The site on this OmpA family protein from Variovorax posed a mixed chemical problem. Its leucine, valine and aromatic side chains called for a nonpolar partner, but they lay among glutamates, whose charges are costly to bury without a hydrogen bond or a counter-charge. A 93-residue minibinder had to accommodate both. All structures and outcomes here were computed, so each change in binding is a prediction that no experiment has checked.

Target sequence: MVLVDCSHFFAPHIASSTSIVLAEGALYYLKDSTELQPNDLVTLQSVACDAKATGNRVTLEGNASSDEKHPDQLSLRRAIDVKDRLIRHGVHSDQIAIAAYGVKRPTVSNELPEGRALNRVLFFSAGPVSSGECSKMIRSFPRT

Starting binder: MKIEDKSPEEIKKGKIISKFIKELIEKAKKGKNRRLLFAIIDLLLGLRAGKDKEELKKRFEKNFPELYKDYPEEIEKDKTIKEALKFLKSELK

Co-folded model of the target and the binder:
Amino acid sequence: MVLVDCSHFFAPHIASSTSIVLAEGALYYLKDSTELQPNDLVTLQSVACDAKATGNRVTLEGNASSDEKHPDQLSLRRAIDVKDRLIRHGVHSDQIAIAAYGVKRPTVSNELPEGRALNRVLFFSAGPVSSGECSKMIRSFPRT
Amino acid sequence: MKIEDKSPEEIKKGKIISKFIKELIEKAKKGKNRRLLFAIIDLLLGLRAGKDKEELKKRFEKNFPELYKDYPEEIEKDKTIKEALKFLKSELK
């Protein structure tokens, strides 16, 4: 179990006038890997802090490139790994929705190596609305 | 004929496209407006790779009206996005 100090991500000067939260982002992978880079781990801490503070849903969408082994399984493992990390940071599992698309929803064409690298991606979004409006920043207000 | 000679103009254009792609990829790592960014990157990759311009034009015309509707502020505010779209419109006529 990993305890995360969320006070750093919601610095008092930000909370005094507006609430700033991560609404969406992308995590990129090396071929055939589920490993996250150090900056991605910091990003997930911020996502977890926001989800805990707001109760908003987090949607995780795993993807793979056409040249990866077992892409359906790989895209699912990417989504499950990120979900498990959020849960270890204190996010409730019922706040987290996952989907895995394998190669069925390529972000760009798989014809070129650069496109394949861009398709090795997990997308995340957090928001009060599940209708596809989650691309907007999530508004967070202090509770009493 | 594995390698084709390219004119200085074609080489310069390829470098311009590569610069747009690099900048847009960096923006996409943050995930903001990712549908818009990847749609632009996909066309730029195809254009640099020498794919049929008429097919790229049809893809542009099919997919971008909804993107303009969904991301009007991002298209208006972001210099890189605006310049990349202007470049695509010029190249795809």

The binder initially presented mostly its second helix, which ran from the target's strand residues E24 and F123, past the loop spanning T107 to L112, to the helical E114 and L118. Each design was built on and compared with the best one so far, called the reference.

## Design 1: position 45

The first mutation was L to F at position 45, in the binder's second helix, where leucine rested against the target's E114. The modelled interface deteriorated, and no reliable placement of the binder emerged. A rigid aromatic ring may have been too bulky for the space beside the target's helix.

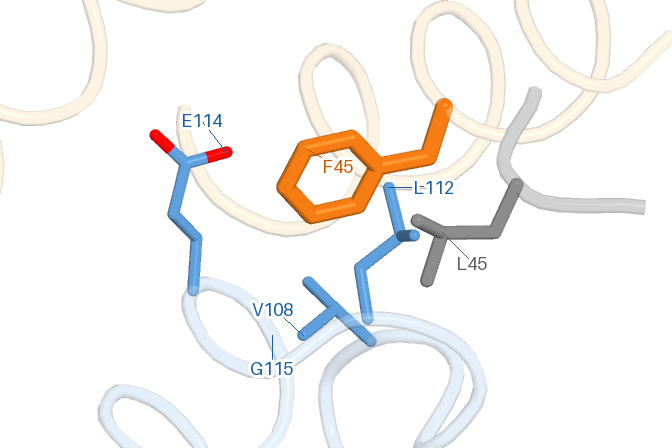
L to F at position 45 near target V108, L112, E114 and G115, with the old side chain gray, the new one orange and target residues blue, as in all close-ups. The close-ups each come from a single predicted structure, whose polar contacts are dashed; the text follows the consensus of the predictions, so the two can differ.

## Design 2: positions 30 and 42

K to S at position 30 came with D to N at position 42, both in the second helix. The lysine only grazed target E24 and G25, while the aspartate lay against V108 and hydrogen-bonded to the backbone of S109. Together they made the modelled interface deteriorate, leaving the binding geometry uncertain. Neutral asparagine may have been a poorer partner for that backbone, though the two mutations could not be separated.

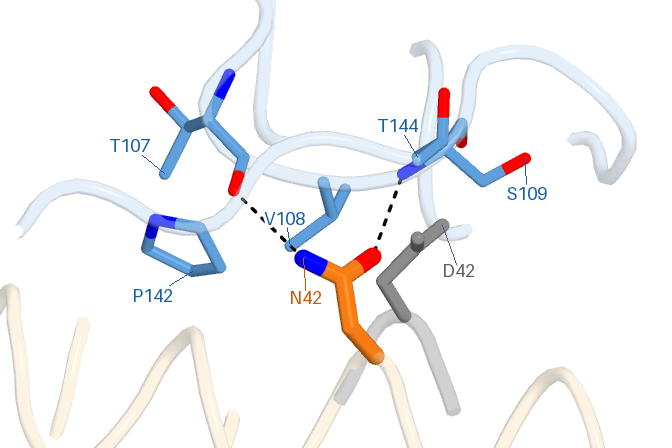
D to N at position 42, with target T107, V108 and S109.

## Design 3: positions 34 and 48

Two second-helix arginines were replaced: R to E at position 34 and R to N at position 48. The first formed a salt bridge with target E24 and leaned on F123, and the second paired with E114. The modelled interface deteriorated, with no dependable docking. Removing positive charges and adding a negative one plausibly suited this acidic surface poorly.

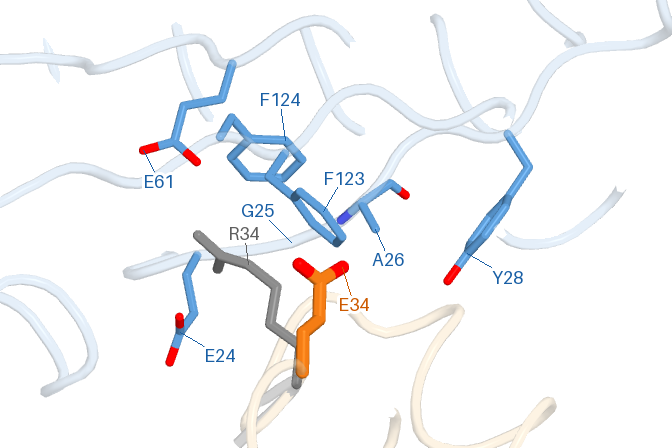
R to E at position 34, overlaid on the reference pose, with target E24, E61 and F123.

## Design 4: position 38

The mutation F to V at position 38 changed a second-helix residue that contacted target T107, V108, L118 and F123. The result was a deterioration of the modelled interface, and the binder's position became unclear. Valine was probably too short to span the nonpolar patch that the ring had covered.

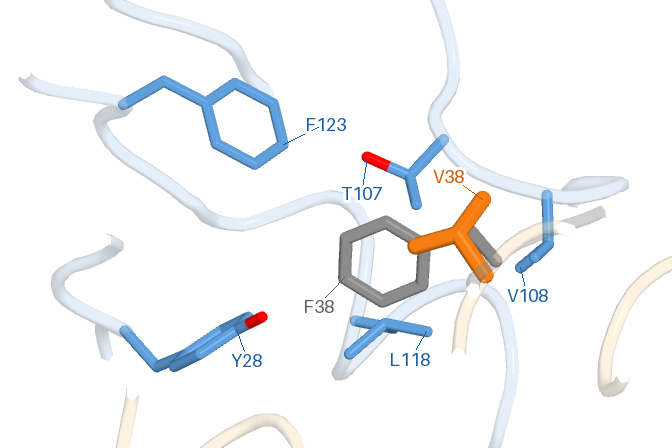
F to V at position 38, among target T107, V108, L118 and F123.

## Design 5: positions 25 and 49

This design combined I to E at position 25, in the first helix, with A to E at position 49, in the second. The old residues touched target L118 and L112, respectively. The modelled interface deteriorated sharply, and no trustworthy complex was obtained. Either carboxylate could have been responsible, since each replaced a nonpolar contact with a leucine on an already acidic surface.

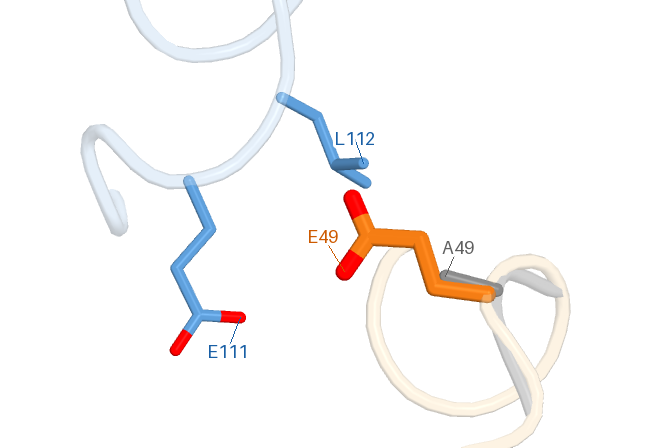
A to E at position 49, overlaid on the reference pose, beside target E111 and L112.

## Design 6: positions 7 and 42

S to D at position 7 altered a loop residue with no lasting target contact, and D to S at position 42 altered the aspartate bonded to the target's S109 backbone. A large deterioration of the modelled interface followed, without a well-defined binding mode. Position 42 was the likelier cause because it sat in the interface, but this pair alone could not establish that.

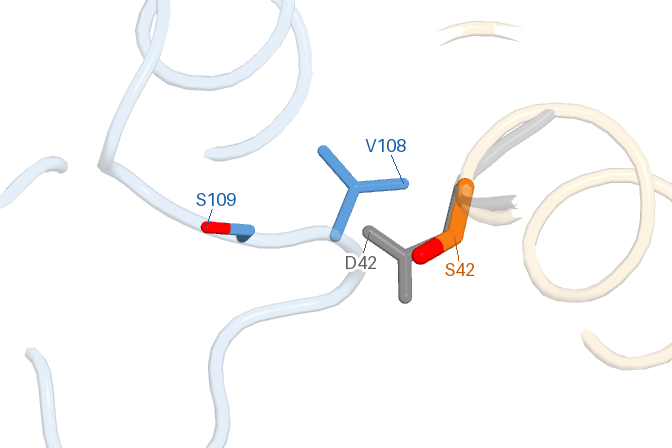
D to S at position 42, overlaid on the reference pose, with target V108 and S109.

## Design 7: position 42

D to T at position 42 was tested alone, again at the contact with target V108 and S109. The modelled interface deteriorated greatly, and the binder could not be placed with confidence. Threonine can form hydrogen bonds, but its uncharged hydroxyl on a short, branched side chain probably could not stand in for the carboxylate.

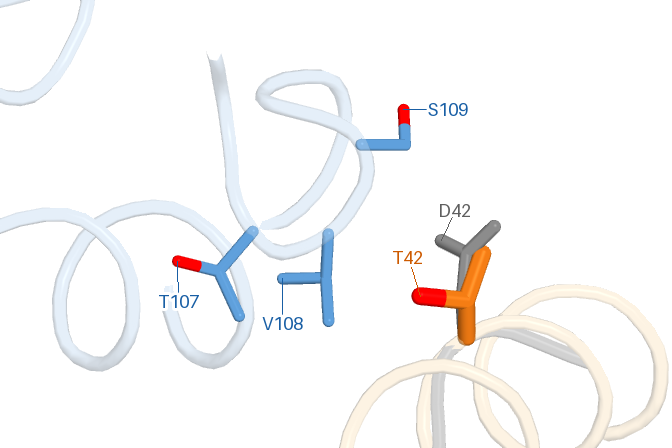
D to T at position 42, overlaid on the reference pose, facing target T107, V108 and S109.

## Design 8: positions 29 and 48

K to I at position 29, a loop residue lying against target Y28, accompanied R to Q at position 48, the salt-bridge partner of target E114. With both in place, the modelled interface deteriorated heavily and its geometry was unresolved. Glutamine could not supply the charge for that bridge, although isoleucine may also have contributed. The starting binder was still the reference.

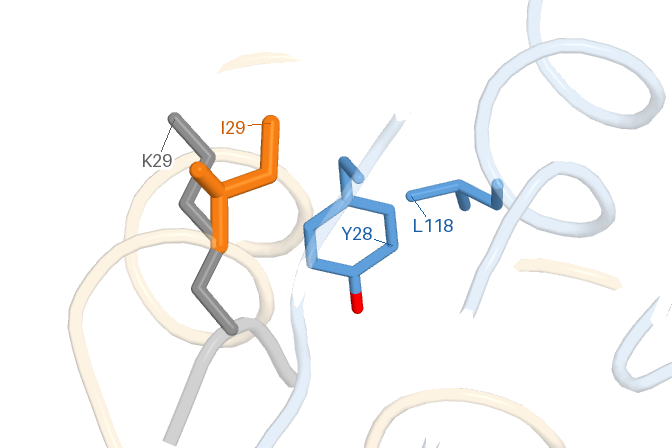
K to I at position 29, near target Y28 and L118.

## Design 9: position 46

Next came G to H at position 46, a second-helix site that had made no consistent contact with the target. The modelled interface improved, and this design became the reference. The binder shifted, with the histidine hydrogen-bonding to target E111 and resting against L112. A ring that is both flat and polar likely suited these adjacent acidic and nonpolar residues, and replacing glycine may also have steadied the helix.

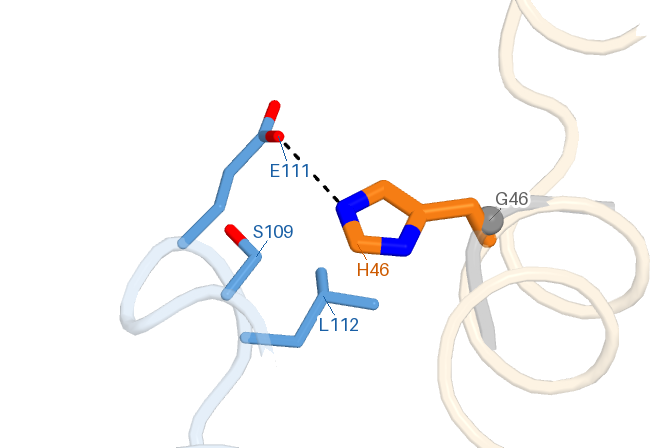
G to H at position 46, with target S109, E111 and L112.

## Design 10: position 28

A to P at position 28 changed the loop between the binder's first two helices, where alanine had no regular target contact. Here the modelled interface improved, so P28 joined H46 in the reference. The proline made no persistent contact either, but the binder repositioned: its K30 now lay against target E24, and its R34 gained a salt bridge with E61. The benefit was presumably indirect, arising from proline's restriction of the loop backbone.

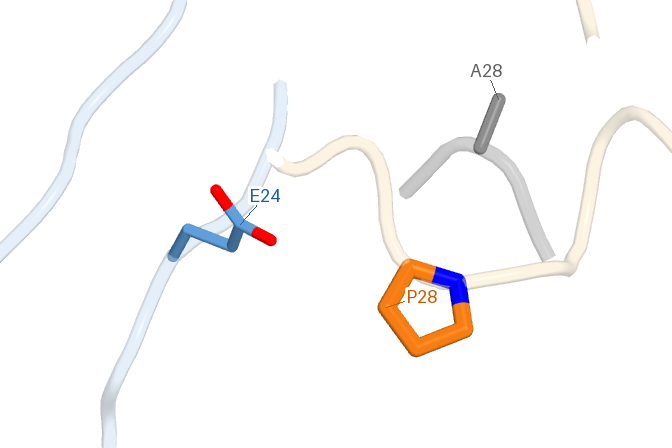
A to P at position 28, with the old binder overlaid on the new pose, and target E24.

## Design 11: position 42

D to E at position 42 lengthened a side chain that now touched both V108 and S109 of the target and still bonded to the S109 backbone. The modelled interface deteriorated. Glutamate kept the V108 contact but lost S109, hydrogen bond included. Because the charge was unchanged, the extra methylene probably carried the carboxylate out of position.

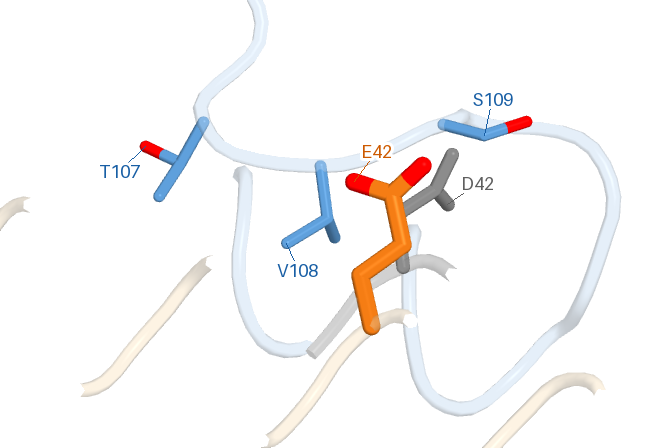
D to E at position 42, alongside target T107, V108 and S109.

## Design 12: position 42

D to S at position 42, the contact with target V108 and S109, was now made by itself. The modelled interface deteriorated severely, yielding no credible docked arrangement. In this reference, serine alone was therefore enough to do the damage, perhaps because it lacked both aspartate's reach and its charge.

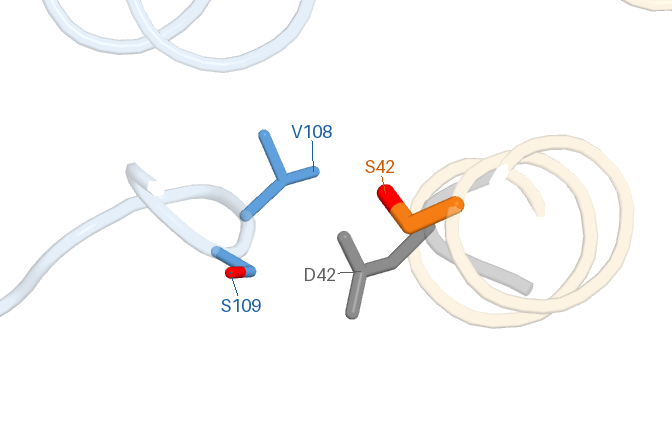
D to S at position 42, superimposed on the reference pose, near target V108 and S109.

## Design 13: positions 29 and 42

K to H at position 29 was paired with D to Y at position 42. The loop lysine by now only brushed target E24 and F123, while the aspartate held the S109 backbone. The deterioration of the modelled interface was large, and the binder's orientation was left in doubt. Tyrosine seemed too big to reproduce aspartate's close hydrogen bond, but the histidine's share was unknown.

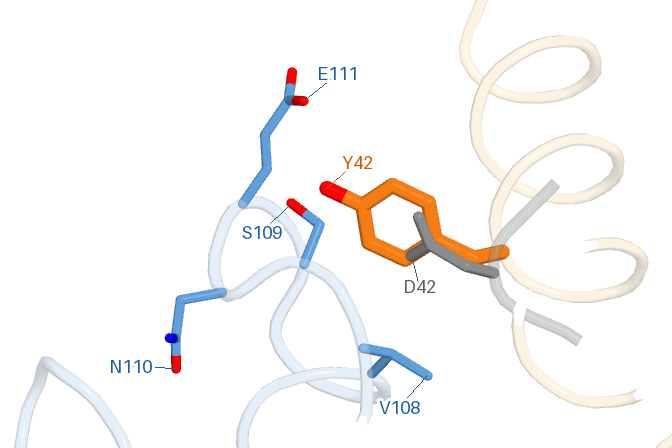
D to Y at position 42, overlaid on the reference pose, with target V108, S109, N110 and E111.

## Design 14: positions 42 and 46

D to S at position 42 returned with H to A at position 46, replacing the binder's contacts with target V108 and S109 and with E111 and L112. The modelled interface deteriorated markedly, with no settled placement. Alanine could not have kept the histidine's hydrogen bond, but serine alone had already caused a large loss, so little could be learned about position 46.

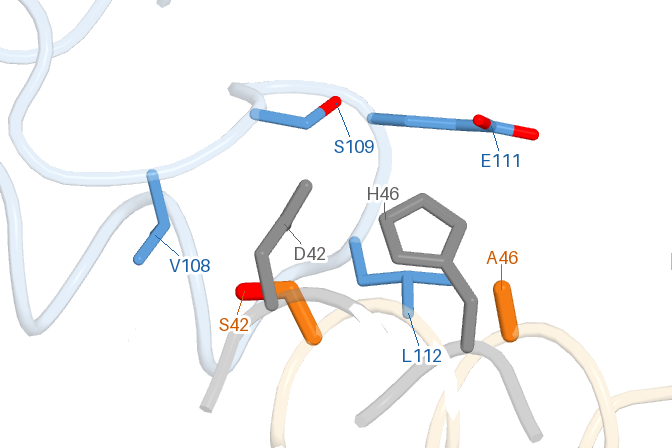
D to S at position 42 and H to A at position 46, overlaid on the reference pose, with target V108, S109, E111 and L112.

## Design 15: position 48

R to P at position 48 replaced the second-helix arginine that paired with target E114. This made the modelled interface deteriorate steeply, and the complex was poorly defined. As with asparagine and glutamine, the positive charge was gone. Proline may also have distorted the helix, so the cost could not be assigned to the salt bridge alone.

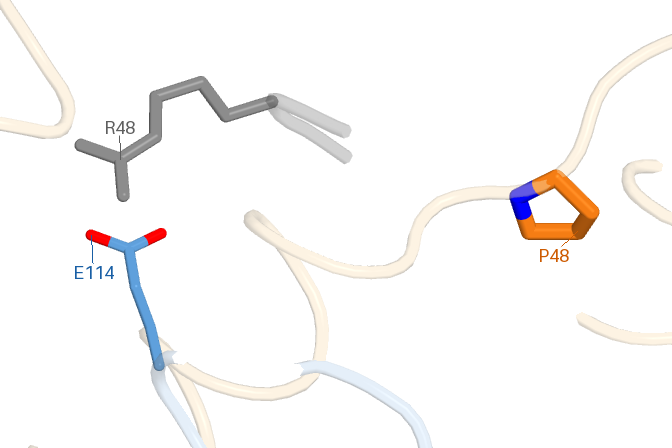
R to P at position 48, overlaid on the reference pose, opposite target E114.

## Design 16: position 31

The mutation G to N at position 31 added a side chain near the start of the second helix, where glycine lightly touched target E24. The modelled interface deteriorated drastically, and no convincing pose was found. So faint a contact did not explain this. Possibly the site needed glycine's backbone freedom or had no room for a side chain.

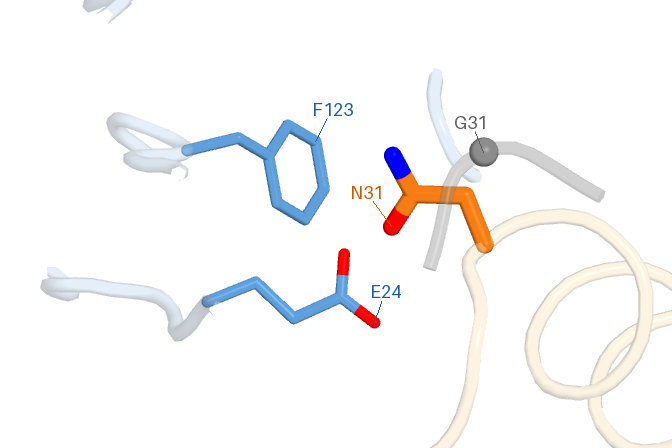
G to N at position 31, overlaid on the reference pose, near target E24 and F123.

## Design 17: position 45

L to Y at position 45 revisited the leucine lying against target E114. The modelled interface deteriorated by a wide margin, leaving the docking ambiguous. Taken with the phenylalanine result, this suggested that an aromatic ring fitted poorly here, with or without a hydroxyl.

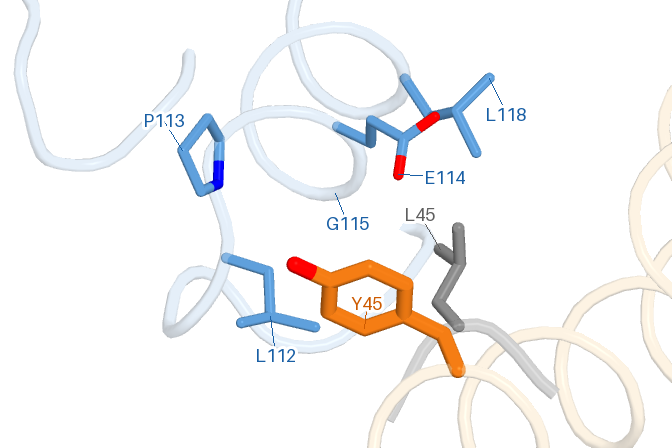
L to Y at position 45, overlaid on the reference pose, with target L112, P113, E114, G115 and L118.

## Design 18: positions 25 and 29

I to L at position 25 was combined with K to Y at position 29. The first-helix isoleucine contacted target L118, and the loop lysine skimmed E24 and F123. The modelled interface improved, and both mutations passed into the reference. Leucine retained the L118 contact, tyrosine made only a glancing one with E24, and R59 in the binder's third helix gained a salt bridge with target E111. A subtle change in packing may have enabled that bridge, but neither mutation could be credited individually.

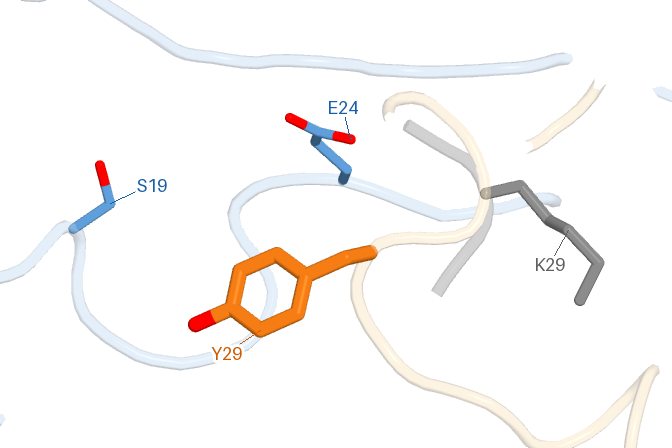
K to Y at position 29, with the old binder overlaid on the new pose, and target S19 and E24.

## Design 19: position 41

I to N at position 41 changed a second-helix residue that only just reached target L118. A major deterioration of the modelled interface resulted, and the binder had no assured position. The marginal contact hardly accounted for it. Isoleucine may instead have supported the binder's own nonpolar packing, which a polar amide would disturb.

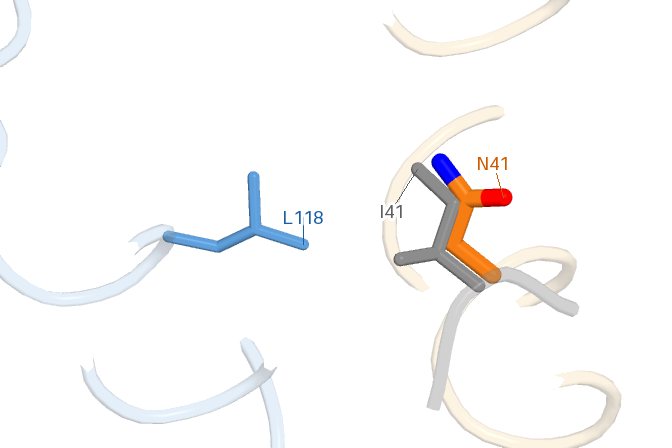
I to N at position 41, near target L118.

## The resulting binder

Design 18 was the best overall. It carried I to L at position 25, A to P at position 28, K to Y at position 29 and G to H at position 46. Its modelled interface was confidently predicted and greatly improved over the start.

Final binder: MKIEDKSPEEIKKGKIISKFIKELLEKPYKGKNRRLLFAIIDLLLHLRAGKDKEELKKRFEKNFPELYKDYPEEIEKDKTIKEALKFLKSELK

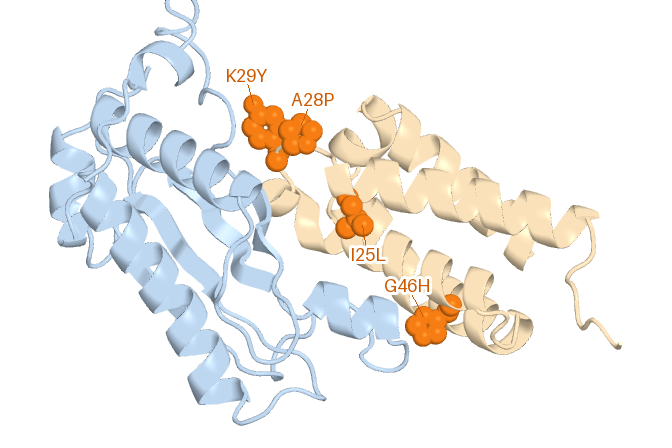
The final complex, with the target pale blue, the binder pale orange and side chains that differ from the start as orange spheres.

The predictions favored a binder whose second helix carried most of the interface. They favored a large nonpolar ring at position 38, covering target T107, V108 and F123, and specifically aspartate at position 42, bonded to the target's S109 backbone. Binder L25, L45 and A49 supplied aliphatic contacts with target L118, E114 and L112, respectively, while H46 served both E111 and L112.

Around these, the favored design met the target's glutamates with positive charges: binder R34 paired with E61, R48 with E114, and both K51 and R59 with E111, although not every bridge was tested separately. Target E24 took hydrogen bonds from the backbone of binder G31 and K32, just past the loop where proline was preferred to alanine at position 28.

The predictions argued against aromatics at position 45, valine at 38, asparagine at 31 or 41, and every replacement tried at 42. Less directly, since the evidence came from paired mutations or a proline, they also disfavored removing the interface arginines or placing glutamates against the target's leucines.